User: The target is a nitroreductase family deazaflavin-dependent oxidoreductase from Cryobacterium.

Target sequence: MSFDDRHRQMYSGGRPGRAALRSNRFMGRLAASGLLGWWLIRLDTVNPKSGTPLRLPLVTARVDRRRYVVSMLGQGARWVRNVRAADGRVSIRAGMSRAVQLTEVDVGRRPAIIKNYLQRAPGARPHIPVDKDAPVAEFAAIAADYPVFEIGRVR

Starting minibinder: DPRADILYYLDRFREAAERNGLGLDDFDNPELRALGREFNRLLLRIVRRHGDPTFLDLFREALRDPEYRDAATLALRAMTGYSFLDDFDDDG

Computed backbone of the complex, before any changes:
């Protein structure tokens, strides 16, 4: 069974299984440690209704010296709804915790960012239906389905 | 011995990269991905038996050692790529 098959199996039915949850917790601790700098970060969000924290590891994209996070599960991802409800005011841990402003990126700018993301995040490739080596223009057809946020300073 | 086990796998990553002419951006090579799966299982056992601090300290040491820095970076990148969400609904 290939890595891609195993990764898809972990997310079969759109929910993480028990193995996915263990891997996610490990990757979250790895991200929070700062060992990979801002390549792998832990994003810390809050459910707007319950106040329950949601923390998850995310591989970042970098284009033109700017950093981004991408939702590989699309518009229905819980962290995306939490980020939007908080107007992008969340925190990241990669060694030290830092408050950040996540700014949603216009659809037209997403193709280059999603392509860069797929170079860095092999686990996302089964979830995004454009080949990582495809021309940037081919990502336009799916760009609206995958939210992208630029990571910035809080003002 | 968690240190010996980690170094054994870092040596395997280095050897595989050298054999295939791979740089740090080639972490998704199939052989490195297979090694990454084996290494992930070992690391989960190390964390379970010895705790996060032991694992993190050993990897931090490897990342600071010029002999192991590239192999450690490659191994960490080969294990990355998981973006997880708990569920589609967030009712709490």
């Amino acid at each position: 069974m290939s890595f891609d098959d195993r990764h898809r199996q972990m997310y079969s039915g759109g929910r993480p299984g028990r193995a996915a949850l263990r891997s996610n917790r490990f990757m979250g601790r790895l991200a929070a440690s700062g060992l990979l700098g801002w390549w792998l970060i832990r994003l810390d969000t809050v459910n707007p209704k319950s106040g329950t924290p949601l923390r998850l590891p995310l591989v970042t994209a970098r284009v033109d010296r700017r950093r981004y996070v991408v939702s590989m599960l699309g518009q229905g991802a819980r962290w995306v709804r939490n980020v939007r409800a908080a107007d992008g005011r969340v925190s990241i841990r990669a060694g030290m915790s830092r408050a950040v402003q996540l700014t949603e990126v216009d659809v037209g700018r997403r193709p280059a960012i999603i392509k860069n993301y797929l170079q860095r995040a092999p686990g996302a490739r089964p979830h995004i239906p454009v080949d990582k080596d495809a021309p940037v223009a081919e990502f336009a057809a799916i760009a609206a389905d995958y939210p992208v946020f630029e990571i910035g300073r809080v003002r | 011995d968690p240190r010996a086990d980690i170094l054994y796998y870092l040596d395997r990553f280095r050897e595989a990269a050298e054999r295939n002419g791979l740089g740090l951006d080639d972490f998704d090579n199939p052989e490195l991905r297979a090694l990454g799966r084996e290494f992930n299982r070992l690391l989960l056992r190390i964390v379970r038996r010895h705790g996060d601090p032991t694992f993190l300290d050993l990897f931090r040491e490897a990342l600071r050692d010029p002999e192991y820095r590239d192999a450690a970076t490659l191994a960490l990148r080969a294990m990355t790529g998981y973006s997880f969400l708990d569920d589609f609904d967030d009712d709490g």

Expert: Every structure and change in binding described here is predicted, not measured.

User: Judge the binder's R77I variant: does binding drop?

Expert: Yes, predicted binding drops sharply. Binder Arg77, in helix 4, lies against target Trp39, and with isoleucine there is no reliable bound model. A short, branched side chain probably covers the indole ring less well than arginine's long, flat-tipped one.

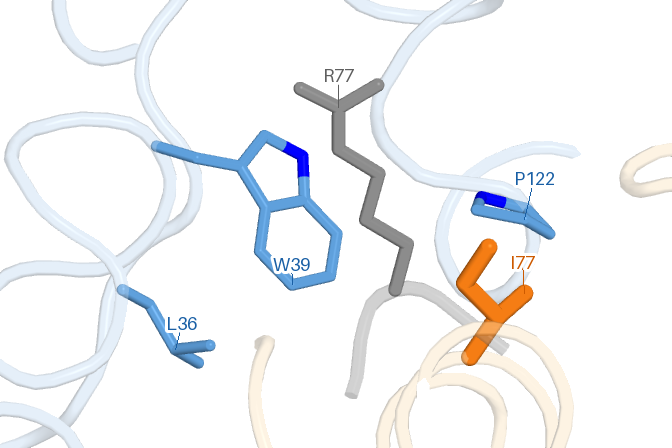
R77I near target Leu36, Trp39 and Pro122, with the old side chain gray, the new one orange and target residues blue. In every panel, a dashed line is a polar contact in that particular model; only those that persist from model to model count as bonds in the text.

User: Determine whether binding rises after L76F, D90A and D91N.

Expert: No, it is predicted to fall steeply. Binder Leu76 sits against target Leu30 and Leu36, while neither aspartate has a steady partner. The variant's placement is uncertain. Phenylalanine may crowd the leucine patch, but this round cannot separate the substitutions.

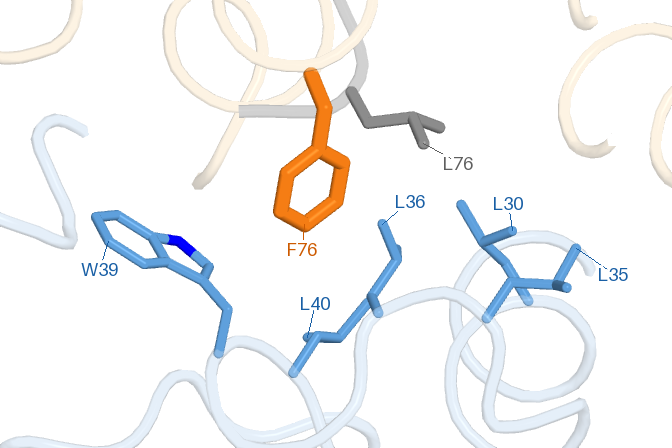
L76F among target Leu30, Leu35 and Leu36.

User: I only have budget for variants that improve binding. Does Y82M with F84K qualify?

Expert: It doesn't; predicted binding is about flat, so the parent stays. Binder Met82 keeps the tyrosine's contact with target Phe3. Lys84 trades the phenylalanine's packing against target Met10, Tyr11 and Ser23 for a hydrogen bond from its backbone to Tyr11, which may offset the loss.

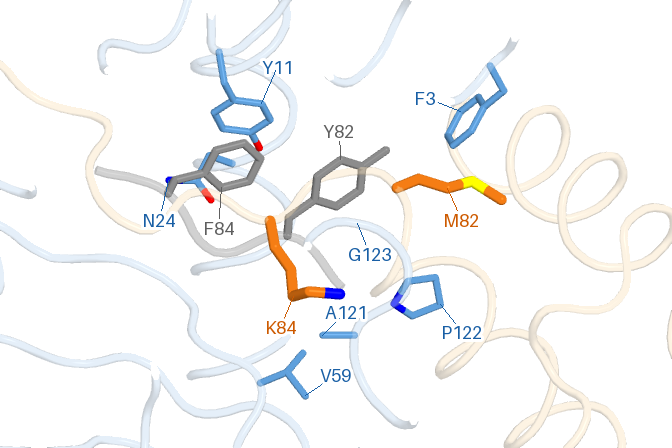
F84K and Y82M near target Phe3, Tyr11 and Pro122, with the old binder laid onto the new pose.

User: Describe the predicted consequence of R33N with F84W.

Expert: Decline, and a large one. Binder Arg33 sits near the like-charged target Arg125, and Phe84 meets target Met10, Tyr11 and Ser23. The variant has no dependable docked position. Removing a repulsion looks harmless, so tryptophan's bulk is a suspect, though an unproven one.

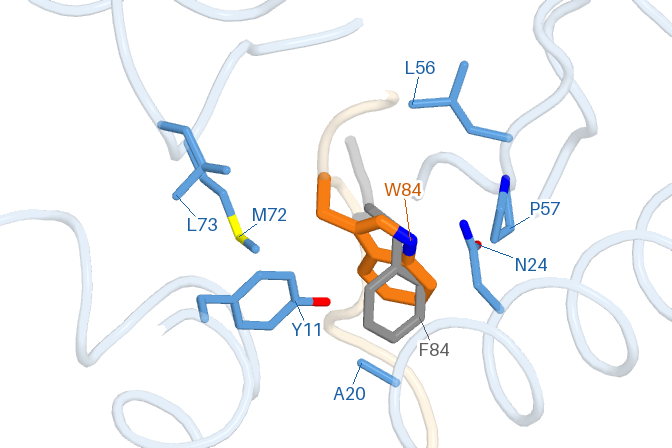
F84W near target Tyr11, Asn24 and Met72.

User: Is binding better after T80Y and G81L, or not?

Expert: Not. It's predicted to be far worse. Binder Thr80 nestles against target Leu36 and Leu40, and Gly81 forms a backbone-to-backbone hydrogen bond with target Gly123. No convincing complex emerges with the larger side chains, perhaps because they prevent this close approach.

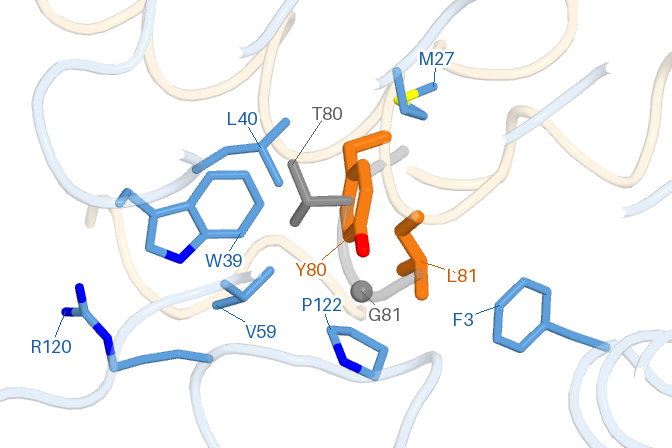
T80Y and G81L near target Trp39, Leu40 and Pro122.

User: Judge the variant with D28Y, L85E and D90S: does binding drop?

Expert: Yes, computed binding drops. D28Y removes a salt bridge to target Arg125, and L85E puts a charge where leucine grazes target Pro16 and Leu56, both nonpolar. Either could be costly, whereas binder Asp90 has no steady contact to lose. The new contacts are too uncertain to read.

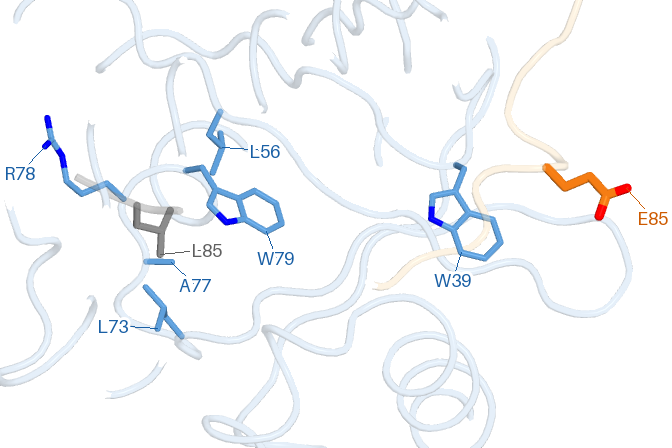
L85E near target Leu56, Leu73 and Trp79, with the variant laid onto the parent's pose.

User: Determine whether binding rises after F55L, L76Q and D87A.

Expert: No, predicted binding falls a long way, with no trustworthy pose. In the parent, Phe55 and Leu76 together cover target Phe26, Leu30 and Leu36, while Asp87 only brushes target Arg78. Shrinking one hydrophobic side chain and making the other polar plausibly leaves that greasy surface poorly covered.

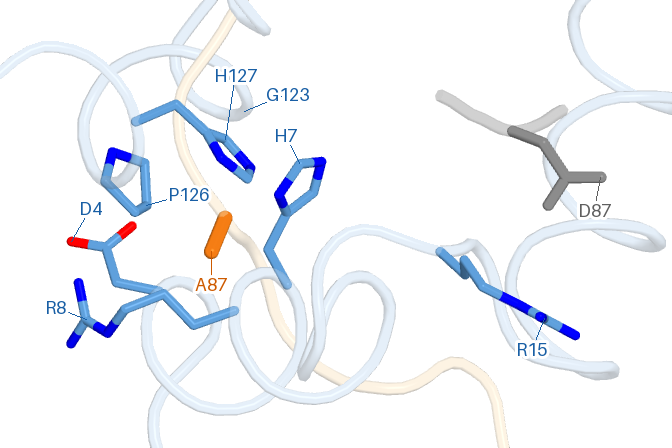
D87A near target His7, Arg8 and His127, with the variant laid onto the parent's pose.

User: Does F27L with V47F qualify for my budget?

Expert: It qualifies; predicted binding goes up, and this variant becomes the parent. Binder Val47 reaches only target Phe26, whereas Phe47 also reaches Arg29. Binder Leu27 keeps target Trp39 but gives up Arg120 and Pro122. Elsewhere, binder Asp28 gains a salt bridge to target Lys132, and Phe88 meets target Leu56. The ring's wider reach at 47 may help, although neither substitution is tested alone.

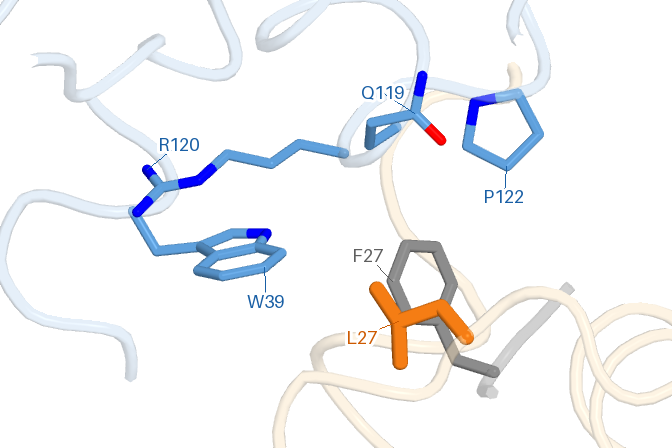
F27L beside target Trp39, Arg120 and Pro122.

User: What is predicted for L43G, F59M and L85F?

Expert: Improvement, by a wide margin, and all three carry forward. Binder Gly43 loses most of the leucine's contact with target Phe26, and position 59 still only skims target Leu35. Position 85 exchanges a backbone hydrogen bond to target Tyr11 for light contact with Tyr11, Asn24 and Leu56. Binder Leu56 gains target Leu30 and Leu35, while binder Met79 loses target Met27. These contacts do not explain so large a gain.

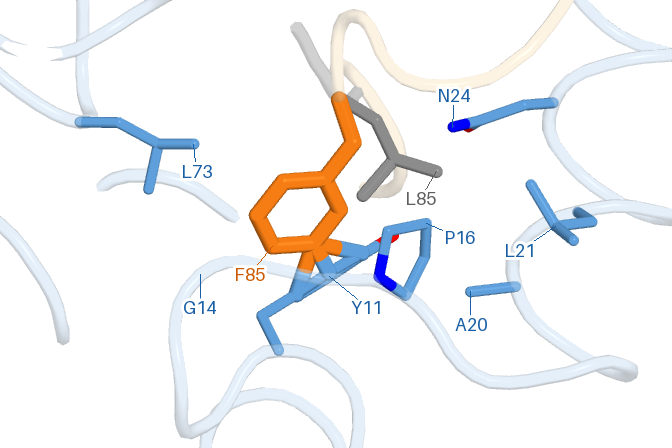
L85F near target Tyr11, Pro16 and Asn24.

User: Is binding better after D90A alone, or not?

Expert: Better, yes, in the prediction, making this the new parent. Binder Asp90 rests against target Gly28, whereas Ala90 makes a backbone-to-backbone hydrogen bond with Arg55 in a target strand. Losing the carboxylate may let the tail settle there. Binder Arg33, Arg48 and Phe84 also gain target Pro122, Arg22 and Met72, respectively. The earlier loss involving D90A may therefore reflect its companions or the different parent.

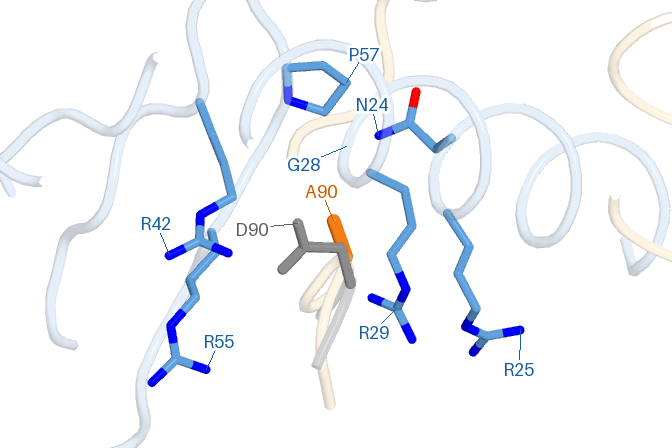
D90A near target Gly28, Arg42 and Arg55.

User: Judge R77L with T80E: does binding drop?

Expert: Yes, modelled binding drops heavily. Binder Leu77 keeps target Trp39 and adds Leu36. Thr80 lightly touches a mostly hydrophobic target pocket that includes Leu30, Leu36 and Val59, while Glu80 only grazes Phe3 and Met27. Binder Gly81 loses its bond to target Gly123, and Leu27 leaves target Trp39. A carboxylate probably suits that pocket poorly, though losing arginine may also matter.

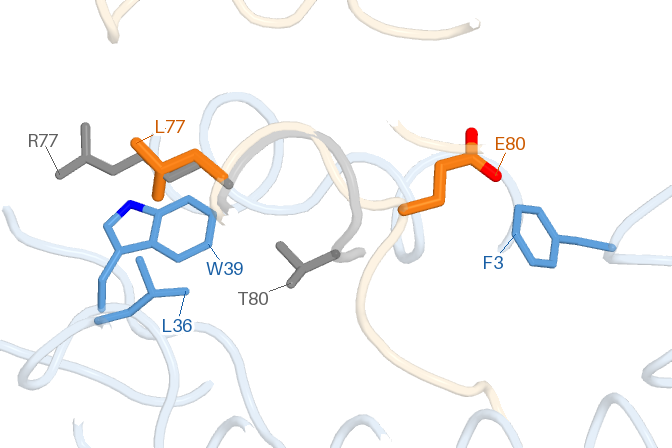
T80E and R77L near target Phe3, Leu36 and Trp39, with the old binder laid onto the new pose.

User: Determine whether binding rises after F47V and F85D.

Expert: No, it is expected to fall. Binder Phe47 spans target Arg25, Phe26 and Arg29, and valine retains only Phe26. Binder Phe85 lies against target Tyr11, Pro16, Ala20 and Asn24, while aspartate instead hydrogen-bonds to Tyr11 and Met72. The new polar contacts apparently do not repay the loss of both rings.

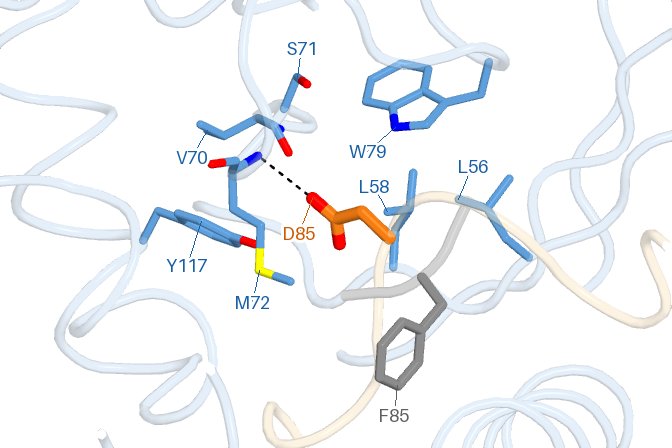
F85D near target Leu56, Met72 and Trp79.

User: Does Y82R earn a place in my budget?

Expert: It doesn't; predicted binding goes far down. Binder Tyr82 contacts target Phe3 and Pro122, whereas arginine finds no lasting partner and the binder docks differently. Since methionine is tolerated alongside F84K, this site seems to need an uncharged packing surface more than a ring.

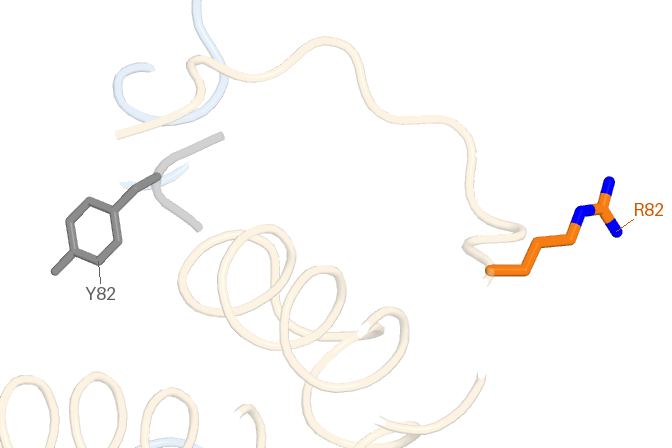
Y82R, with the old binder laid onto the new pose and no target residue close enough to draw.

User: Give me a verdict on the predicted effect of R77E.

Expert: Decline, a steep one. Binder Glu77 still touches target Trp39, but binder Arg33 and Phe84 lose target Pro122 and Ala124, despite new packing elsewhere. Touching Trp39 appears insufficient: its electron-rich ring should suit arginine much better than a carboxylate.

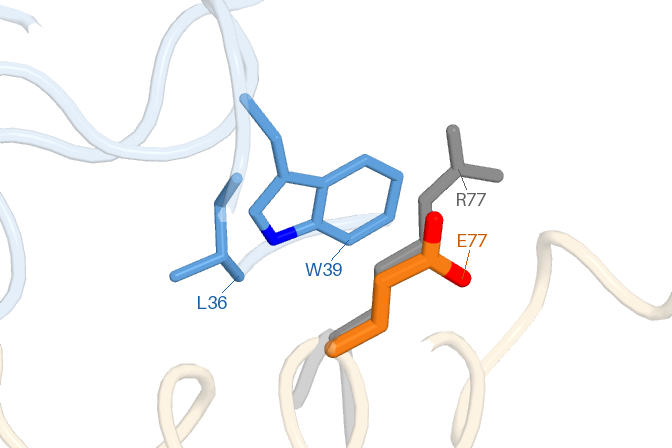
R77E beside target Leu36 and Trp39.

User: Is binding better after L44E and F47V, or not?

Expert: Not. It's computed to be worse. Both binder positions keep target Phe26, but 44 loses Arg22, and 47 loses Arg25 and Arg29. Glutamate forms no salt bridge with these target arginines, which suggests they serve here mainly as packing surfaces. Each substitution's share is unclear.

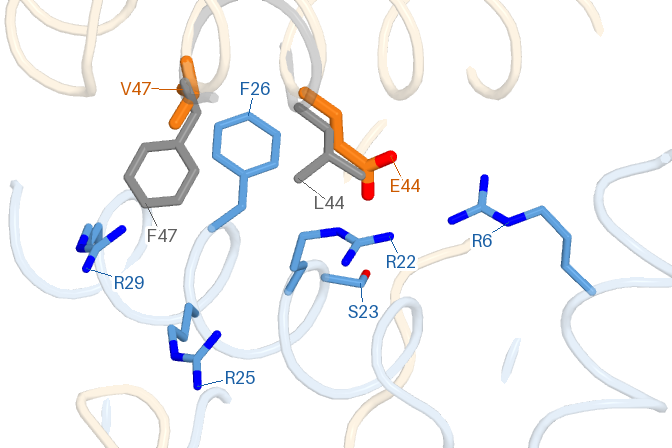
L44E and F47V facing target Arg22, Arg25, Phe26 and Arg29.

User: Judge F47V, F84Y and A90D together: does binding drop?

Expert: Yes, it drops in the prediction. Binder Val47 again holds only target Phe26, and Asp90 loses the backbone bond to target Arg55. Binder Tyr84 keeps target His7 but shifts from Met72, Gly123 and Ala124 toward Met10 and Tyr11. The two reversions could account for the decline, so tyrosine's own effect is unknown.

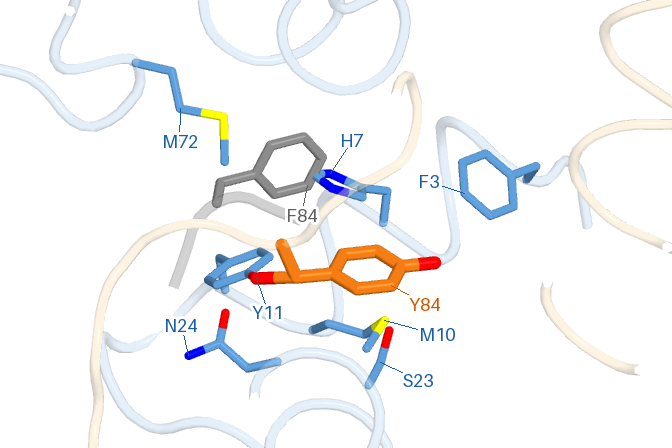
F84Y near target His7, Met10 and Tyr11.

User: Determine whether binding rises after D28H, L44F and L76R.

Expert: No, predicted binding falls sharply, and the binder cannot be placed reliably. In the parent, Asp28 pairs with target Lys132, Leu44 meets target Arg22 and Phe26, and Leu76 meets target Leu30 and Leu36. Burying a charge among those leucines is a likely cost, though the lost salt bridge and added bulk may contribute.

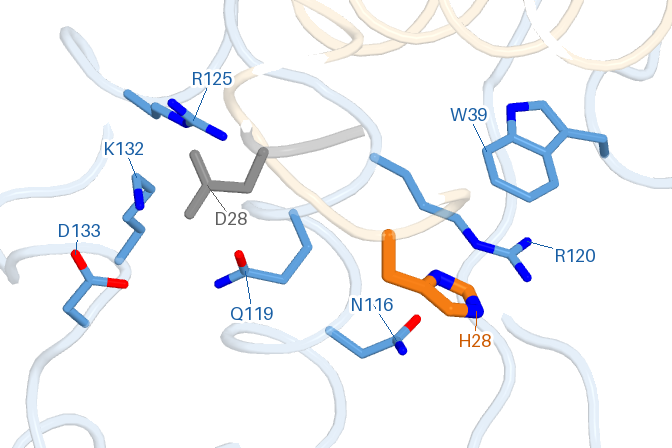
D28H near target Arg125, Lys132 and Asp133, with the variant laid onto the parent's pose.

User: On the same budget, does R77F with F85Y qualify?

Expert: It doesn't; predicted binding is roughly level, and the parent stays. Binder Phe77 keeps target Trp39 and adds Leu36. Binder Tyr85 retains target Tyr11, Ala20 and Asn24, trading Pro16 for Met10 and Ser23. A flat ring may replace arginine's flat tip against Trp39 in a way that isoleucine, leucine and glutamate cannot, unless Tyr85 is masking a loss.

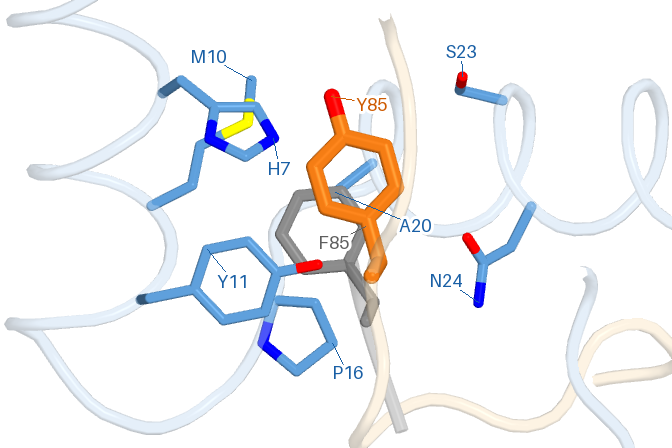
F85Y among target Met10, Tyr11, Ala20 and Asn24.

User: Which design ranks best overall?

Expert: The one carrying F27L, L43G, V47F, F59M, L85F and D90A. It is predicted to bind far better than the start, with a confidently modelled interface.

Its sequence: DPRADILYYLDRFREAAERNGLGLDDLDNPELRALGREFNRLGLRIFRRHGDPTFLDLMREALRDPEYRDAATLALRAMTGYSFFDDFDADG

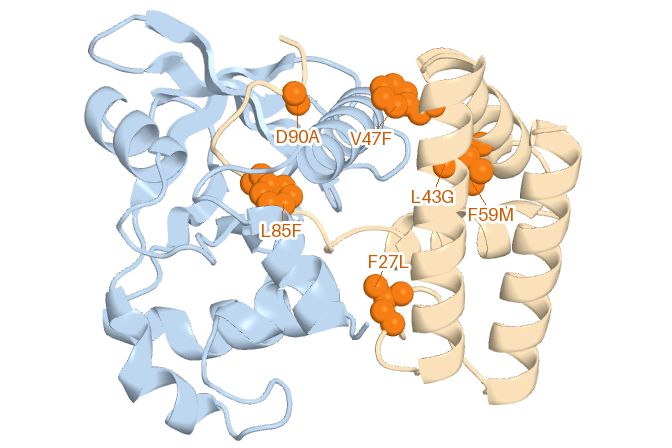
The final complex, with the target pale blue, the binder pale orange and side chains that differ from the start as orange spheres.

User: What does this target want from a binder?

Expert: The predictions favor hydrophobic cover for target Phe26, Leu30, Leu35 and Leu36, supplied by binder Leu44, Phe47, Phe55, Leu56 and Leu76. Against target Trp39, they favor arginine at binder position 77, or possibly phenylalanine.

In the binder's tail, they favor uncharged packing at 82 against target Phe3, a ring at 85 near target Tyr11 and Asn24, and small residues at 80, 81 and 90, the last two bonding to the target's backbone. Binder Asp28, Asp52, Asp87 and Asp91 add salt bridges to target Lys132, Arg29, Arg78 and Arg42, respectively.

The clearest things to avoid in the binder, each predicted from a single substitution, are isoleucine or glutamate at 77, arginine at 82 and aspartate at 90. With less certainty, because the substitutions come in groups, the predictions also disfavor replacing Leu76, shrinking Phe47, and adding bulk or charge around Thr80 and Gly81.